# Editing a minibinder against a VapC ribonuclease

The target is a VapC toxin family PIN domain ribonuclease from Microbacterium.

Target sequence: MILLDTNVLIRLDAVRLPPADVALSAIAYSELQLGVERATDPALRRRRRNELMRLSALLEADWLPFDQAAADGYARLASRVILNRPARARSKDIMLAGHAYALGAAVLTFNPKDFELVSDEVEIIVPELR

Starting binder sequence: ISMAKVLIVILYKLIARLEKKGMEEVAEFFIKQVEKADDMKDEKEKVEVLNDLIDEISEVLKSI

Nothing here is measured in a lab: every structure and outcome is a computational prediction.

## Step 1: alanine in place of Val6, proline in place of Glu43, leucine in place of Val47

Problem: Is predicted binding better after these binder edits, or not?

Solution: Not. It is far worse, and the starting design remains the baseline, the best so far. Originally, Val6 in the binder's first helix packs against target Leu12 and Leu59, while Val47 in its third helix meets target Pro19. Glu43 has no steady contact. The variant has no reliable placement. Alanine may leave a cavity and proline may disturb the helix, but their effects cannot be separated.

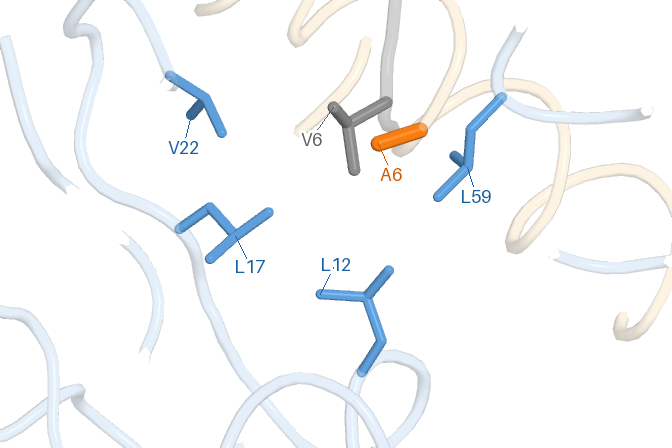
Alanine in place of Val6 near target Leu12 and Leu59, with the old side chain gray, the new one orange and target residues blue. Here and below, any dashes link polar atoms that lie close in one sampled model; a bond that most other predictions lack is treated as absent in the text.

## Step 2: alanine in place of Ser2, aspartate in place of Asn51, alanine in place of Asp55

Problem: What is the predicted verdict: tighter, looser or the same binding?

Solution: Much looser, so the baseline stays. Binder Ser2 only grazes the target, but Asn51 hydrogen-bonds to target Arg130 and the Leu17 backbone, and Asp55 forms salt bridges with target Arg16 and Arg130. No convincing complex emerges, perhaps because aspartate lacks asparagine's hydrogen-bond donor and alanine cannot pair with arginine.

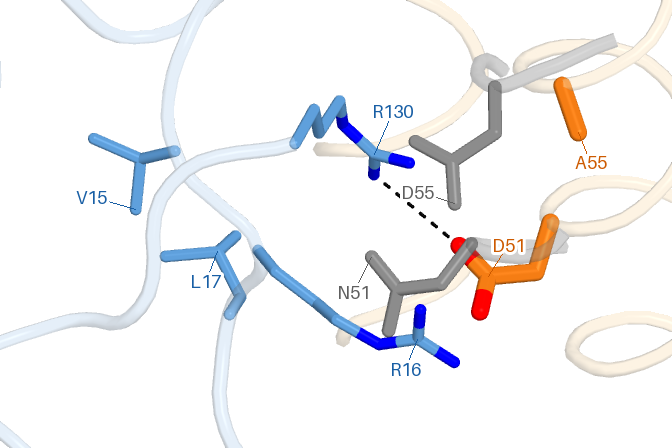
Aspartate in place of Asn51 and alanine in place of Asp55, near target Arg16, Leu17 and Arg130.

## Step 3: lysine in place of Ile1, phenylalanine in place of Leu7, asparagine in place of Asp52

Problem: I need a binder at least as good as the baseline. Is this variant predicted to clear that bar?

Solution: No, it falls short and is dropped. In the baseline, Ile1 makes a backbone hydrogen bond with target Val22, Leu7 rests on target Leu17, and Asp52 pairs with target Arg16. The variant's position is uncertain. Crowding by the ring or loss of the negative charge could contribute.

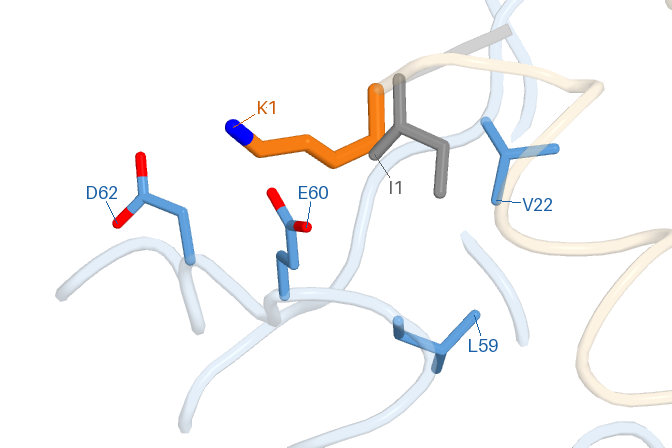
Lysine in place of Ile1, near target Val22 and Glu60.

## Step 4: alanine in place of Val9, phenylalanine in place of Ile10, methionine in place of Asn51

Problem: Is this variant predicted to bind worse than the baseline?

Solution: Yes, far worse, and the baseline holds. Binder Val9 packs on target Leu58 and Leu59, and Ile10 on target Leu12 and Asp13. The edits shrink one hydrophobic side chain, enlarge the other and remove Asn51's hydrogen-bonding amide. Any of these might explain why no dependable arrangement is found.

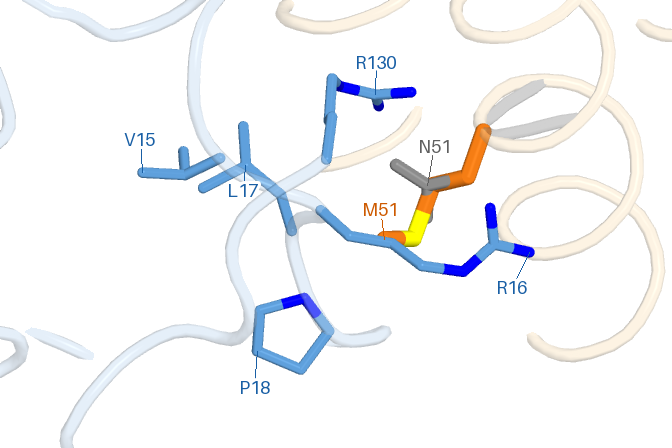
Methionine in place of Asn51, laid onto the earlier design's pose near target Arg16, Leu17 and Arg130.

## Step 5: aspartate in place of Ser2, leucine in place of Val47, valine in place of Ile54

Problem: Is predicted binding enhanced in this variant?

Solution: No, diminished, so these edits are set aside. Binder Ser2 brushes target Asp21, where another negative charge could be repelled. Val47 and Ile54 pack on target Pro19 and Arg130, respectively. With the variant's placement unresolved, the contacts cannot identify a cause.

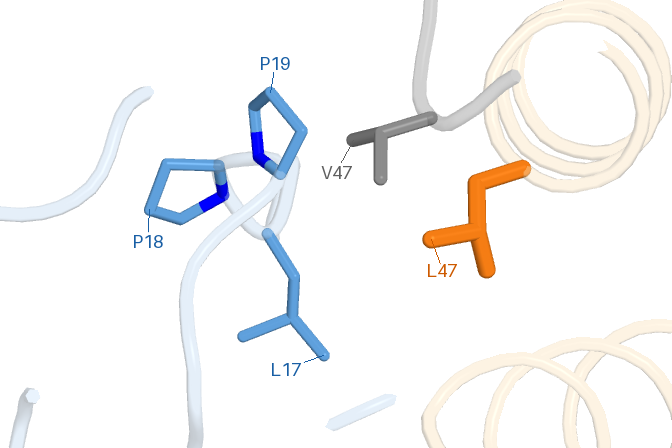
Leucine in place of Val47, near target Pro18 and Pro19.

## Step 6: valine in place of Ser2, arginine in place of Glu48, tyrosine in place of Asp55

Problem: What are these edits expected to do to binding?

Solution: They weaken it, and the baseline stays. Binder Ser2 is peripheral, Glu48 lightly touches target Arg16, and Asp55 bridges target Arg16 and Arg130. The variant cannot be placed with confidence. Removing two acids and adding a positive charge plausibly suits this arginine patch poorly.

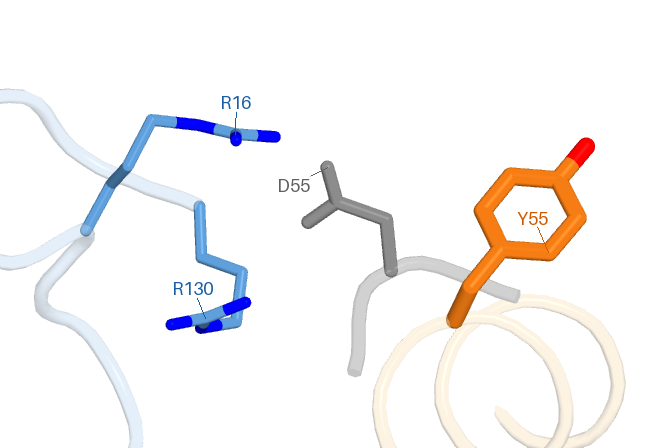
Tyrosine in place of Asp55, near target Arg16 and Arg130.

## Step 7: arginine in place of Ile1, valine in place of Lys44, glutamate in place of Asn51

Problem: Is predicted binding better after these edits, or not?

Solution: Not. It is much worse, so none is kept. Binder Ile1 bonds to target Val22 through its backbone, and Lys44 lies against target Pro19. The variant has no trustworthy bound position. All three variants replacing Asn51 fare very poorly, suggesting its hydrogen bonds matter, though other edits always accompany it.

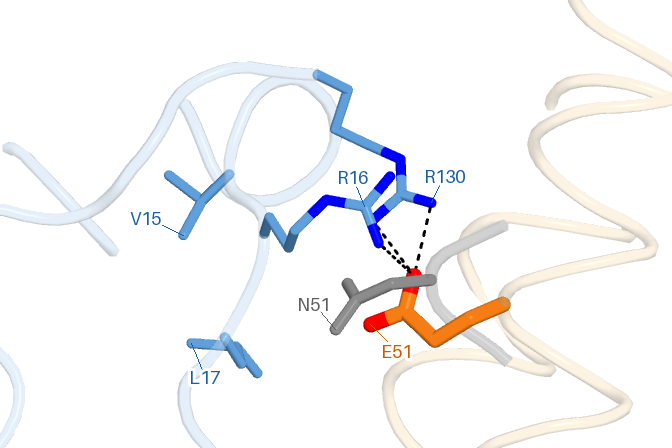
Glutamate in place of Asn51, near target Arg16, Leu17 and Arg130.

## Step 8: proline in place of Ile54

Problem: What is the predicted verdict: tighter, looser or the same binding?

Solution: Far looser, leaving the baseline unchanged. Binder Ile54 packs on target Arg130, whereas the proline variant yields no credible complex. Proline cannot donate a backbone hydrogen bond, so it probably distorts the third helix, which also carries Asn51 and Asp55.

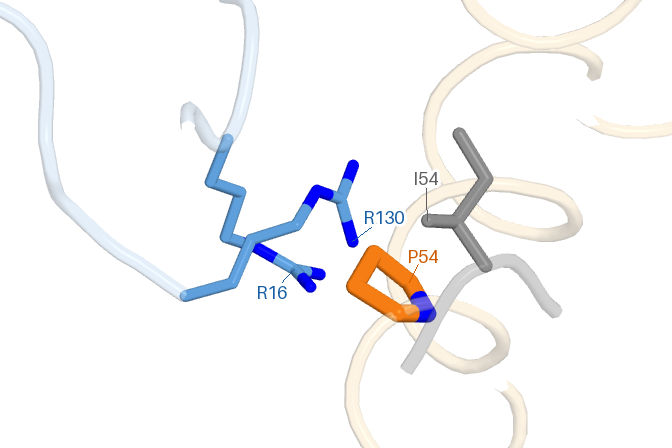
Proline in place of Ile54, laid onto the earlier design's pose near target Arg16 and Arg130.

## Step 9: isoleucine in place of Lys13

Problem: Is this variant expected to be at least as good as the baseline?

Solution: Yes, it surpasses it and becomes the new baseline. Binder Lys13 has no steady contact, while isoleucine skims target Arg54 and Leu58. A nonpolar side chain likely suits that leucine and avoids repelling the arginine. Elsewhere, binder Arg17 gains a salt bridge with target Asp13. Binder Met3 and Val6 shift toward target Pro19 and Leu17, giving up contacts with target Ala20, Val22 and Leu59.

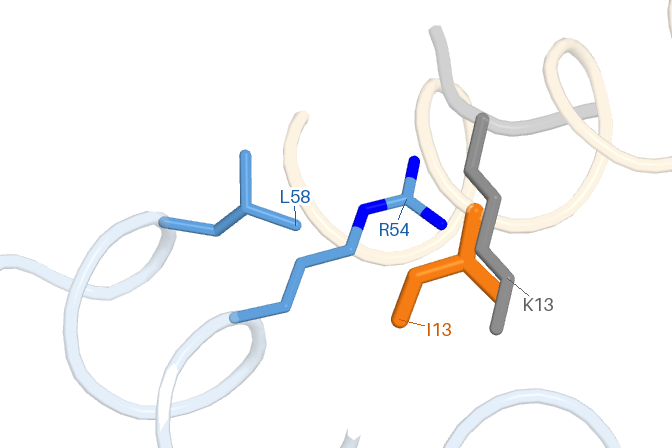
Isoleucine in place of Lys13, near target Arg54 and Leu58.

## Step 10: proline in place of Ile1, valine in place of Ile54, arginine in place of Ser58

Problem: Is this variant predicted to bind worse than the baseline?

Solution: No, it is better, and all three edits carry forward. Binder Pro1 keeps the backbone bond to target Val22 and packs on that residue instead of Leu24. Val54 still meets target Arg130. Where Ser58 has no steady contact, arginine forms a salt bridge and a hydrogen bond with target Asp13, the latter to its backbone. That pairing may help, though no edit is isolated. Binder Met3 and Val6 return to their earlier contacts, and Arg17 loses its bridge.

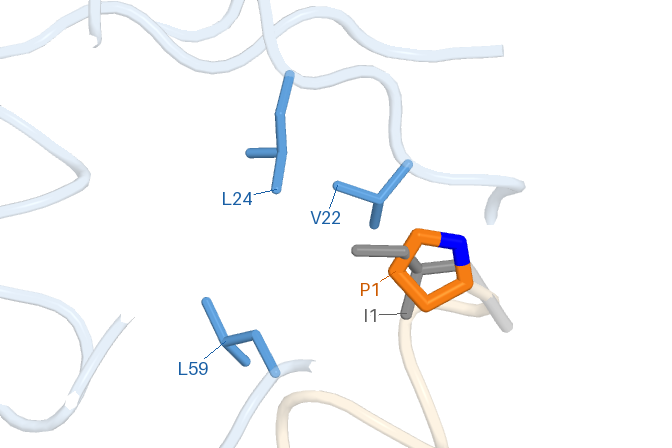
Proline in place of Ile1, near target Val22 and Leu24.

## Step 11: phenylalanine in place of Ile13

Problem: Is predicted binding enhanced by this edit?

Solution: No, essentially unaltered, so the baseline keeps isoleucine. Binder Ile13 now packs on target Leu58, and phenylalanine reaches target Arg54 as well. The extra contact brings no evident benefit, suggesting either hydrophobic side chain serves here.

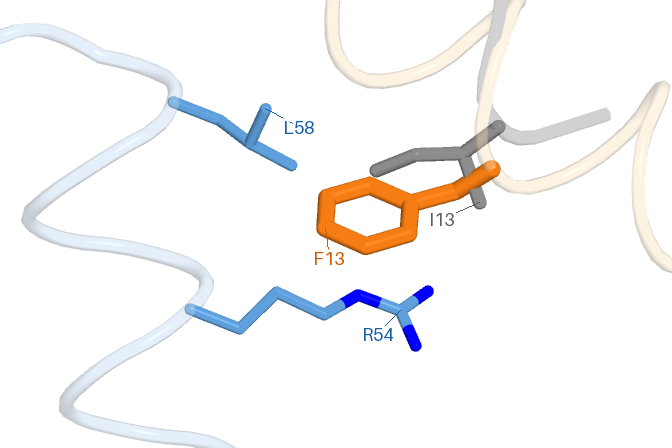
Phenylalanine in place of Ile13, near target Arg54 and Leu58.

## Step 12: valine in place of Ile10, phenylalanine in place of Ile13, arginine in place of Glu43

Problem: What are these edits expected to do to binding?

Solution: They strengthen it, giving a new baseline. Binder Val10 retains the packing on target Leu12 and Asp13, and Phe13 extends from target Leu58 to Arg54 and Leu55. Glu43 only brushes target Pro19, but arginine forms a salt bridge with target Asp21. Since phenylalanine alone is neutral, the gain probably involves the new charge pair, the smaller valine or the combination.

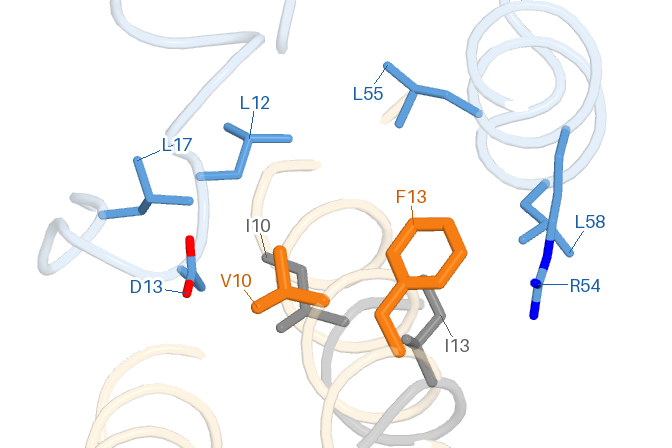
Valine in place of Ile10 and phenylalanine in place of Ile13, near target Leu12, Asp13, Arg54, Leu55 and Leu58.

## Step 13: arginine in place of Glu19

Problem: Is predicted binding better after this edit, or not?

Solution: Not better; about the same, so Glu19 stays. Neither side chain at this first-helix position holds a contact with the target, which likely explains why reversing the charge matters so little.

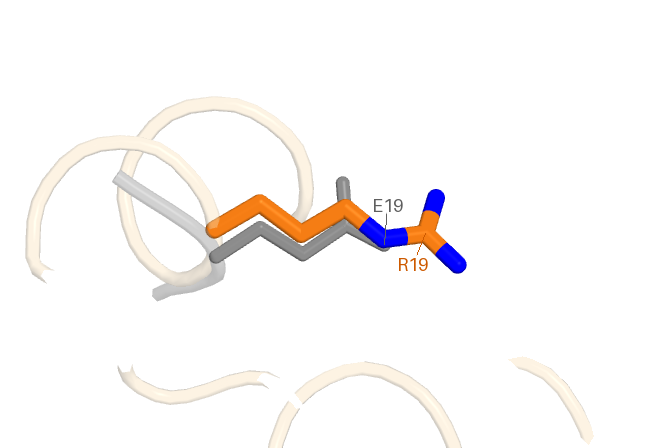
Arginine in place of Glu19, with no target residue close enough to draw.

## Step 14: isoleucine in place of Tyr12, aspartate in place of Ala16, lysine in place of Asp39

Problem: What is the predicted verdict: tighter, looser or the same binding?

Solution: Tighter, and this variant becomes the baseline. None of the replaced residues has a steady target contact. Binder Ile12 now packs on target Leu58 and Asp16 pairs with target Arg54, while Lys39 in the second helix remains out of contact. The hydrophobic match and the salt bridge are both plausible contributors.

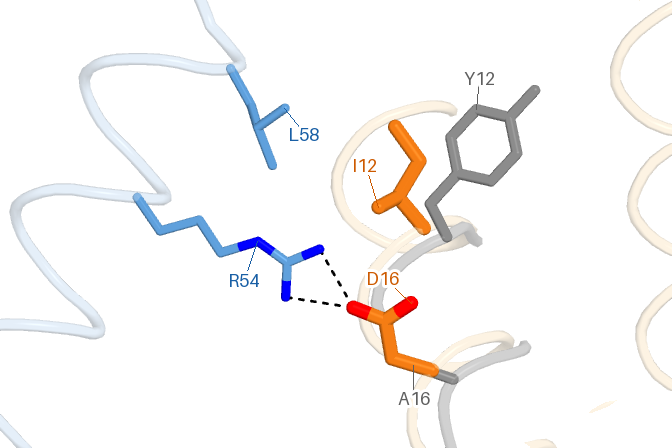
Isoleucine in place of Tyr12 and aspartate in place of Ala16, near target Arg54 and Leu58.

## Step 15: isoleucine in place of Val6, leucine in place of Ile12, glycine in place of Leu14

Problem: Is this variant expected to be at least as good as the baseline?

Solution: No, it falls short and is discarded. Binder Ile6 adds target Leu17 to valine's contacts with Leu12, Val22 and Leu59. However, binder Leu12 only grazes target Arg54 and Leu58, and Gly14 loses a faint touch on target Asp13. Binder Met3 gains target Ile2, while Pro1 stops packing on target Val22. Looser packing, or glycine destabilizing the helix, may outweigh the added contacts.

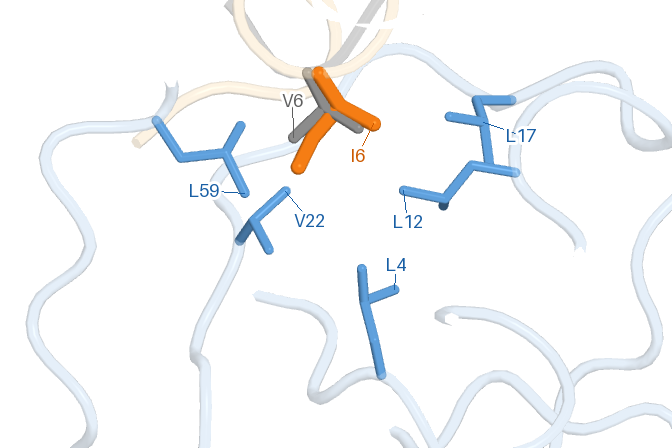
Isoleucine in place of Val6, near target Leu12, Leu17, Val22 and Leu59.

## Step 16: leucine in place of Ser2, aspartate in place of Glu48, tyrosine in place of Val54

Problem: Is this variant predicted to bind worse than the baseline?

Solution: Yes, far worse, so the baseline stands. Binder Ser2 skims target Ala20 and Val22, Glu48 now forms a salt bridge with target Arg16, and Val54 packs on target Arg130. The variant has no clear docking position. Aspartate may be too short, or leucine and tyrosine too bulky.

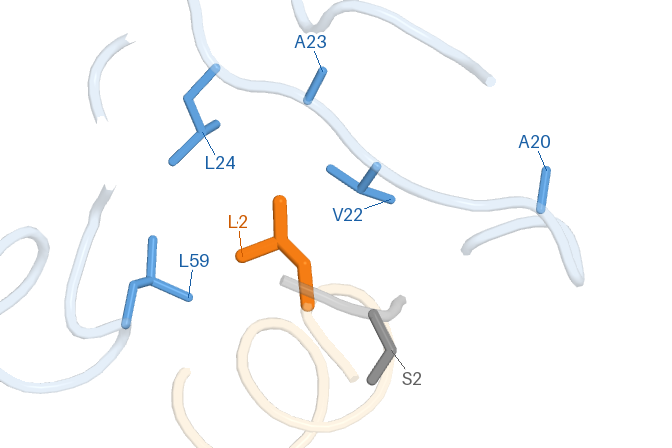
Leucine in place of Ser2, near target Ala20 and Val22.

## Step 17: leucine in place of Val9

Problem: Is predicted binding enhanced by this edit?

Solution: No, greatly diminished, and valine stays. Binder Leu9 keeps the contacts with target Leu58 and Leu59 and adds Leu55, while Val6 gains target Leu17. But binder Pro1, Ile12 and Phe13 lose their packing on target Leu24, Leu58 and Leu55, respectively. The longer side chain appears to push the helix out of its fit.

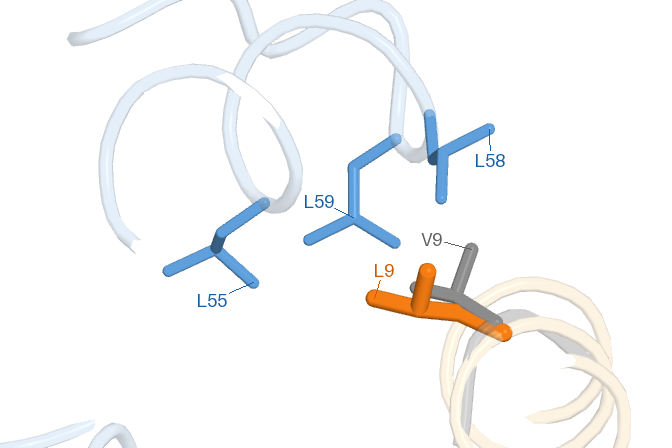
Leucine in place of Val9, near target Leu55, Leu58 and Leu59.

## The overall best design

The best design comes from step 14 and carries the edits of steps 9, 10, 12 and 14. It has a confidently modelled interface and is predicted to bind far better than the start.

Final binder sequence: PSMAKVLIVVLIFLIDRLEKKGMEEVAEFFIKQVEKADKMKDRKEKVEVLNDLVDEIREVLKSI

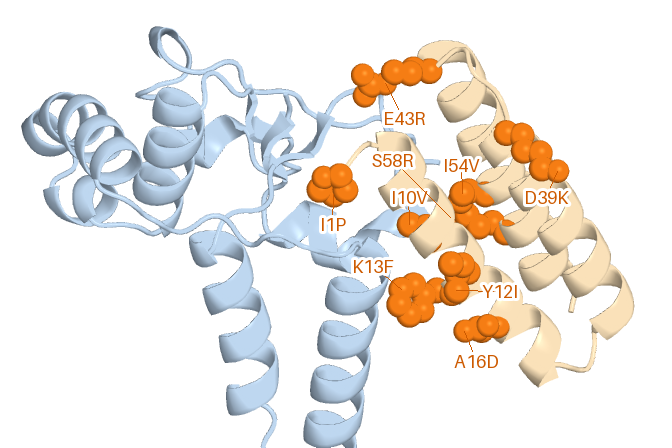
The final complex, with the target pale blue, the binder pale orange and side chains that differ from the start as orange spheres.

## What this target wants from a binder

The predictions favor a closely fitted hydrophobic first helix. Binder Met3, Val6, Leu7 and Val10 cover the patch around target Leu12, Leu17 and Val22, while Val9, Ile12 and Phe13 meet target Leu58. Position 9 prefers valine to leucine, and position 13 accepts isoleucine or phenylalanine. Binder Pro1 and Met3 add backbone hydrogen bonds to target Val22 and Ala20.

The favored designs also match the surrounding charges. Binder Glu48, Asp52 and Asp55 face target Arg16, with Asn51, Val54 and Asp55 engaging target Arg130. Binder Lys44 and Val47 rest on target Pro19. Binder Lys5, Asp16, Arg43 and Arg58 pair with target Glu60, Arg54, Asp21 and Asp13, respectively.

The clearest things to avoid are leucine at position 9, proline at 54 and lysine at 13. Replacing Asn51 or removing the acids facing target Arg16 also looks unfavorable, though that evidence comes only from combined edits.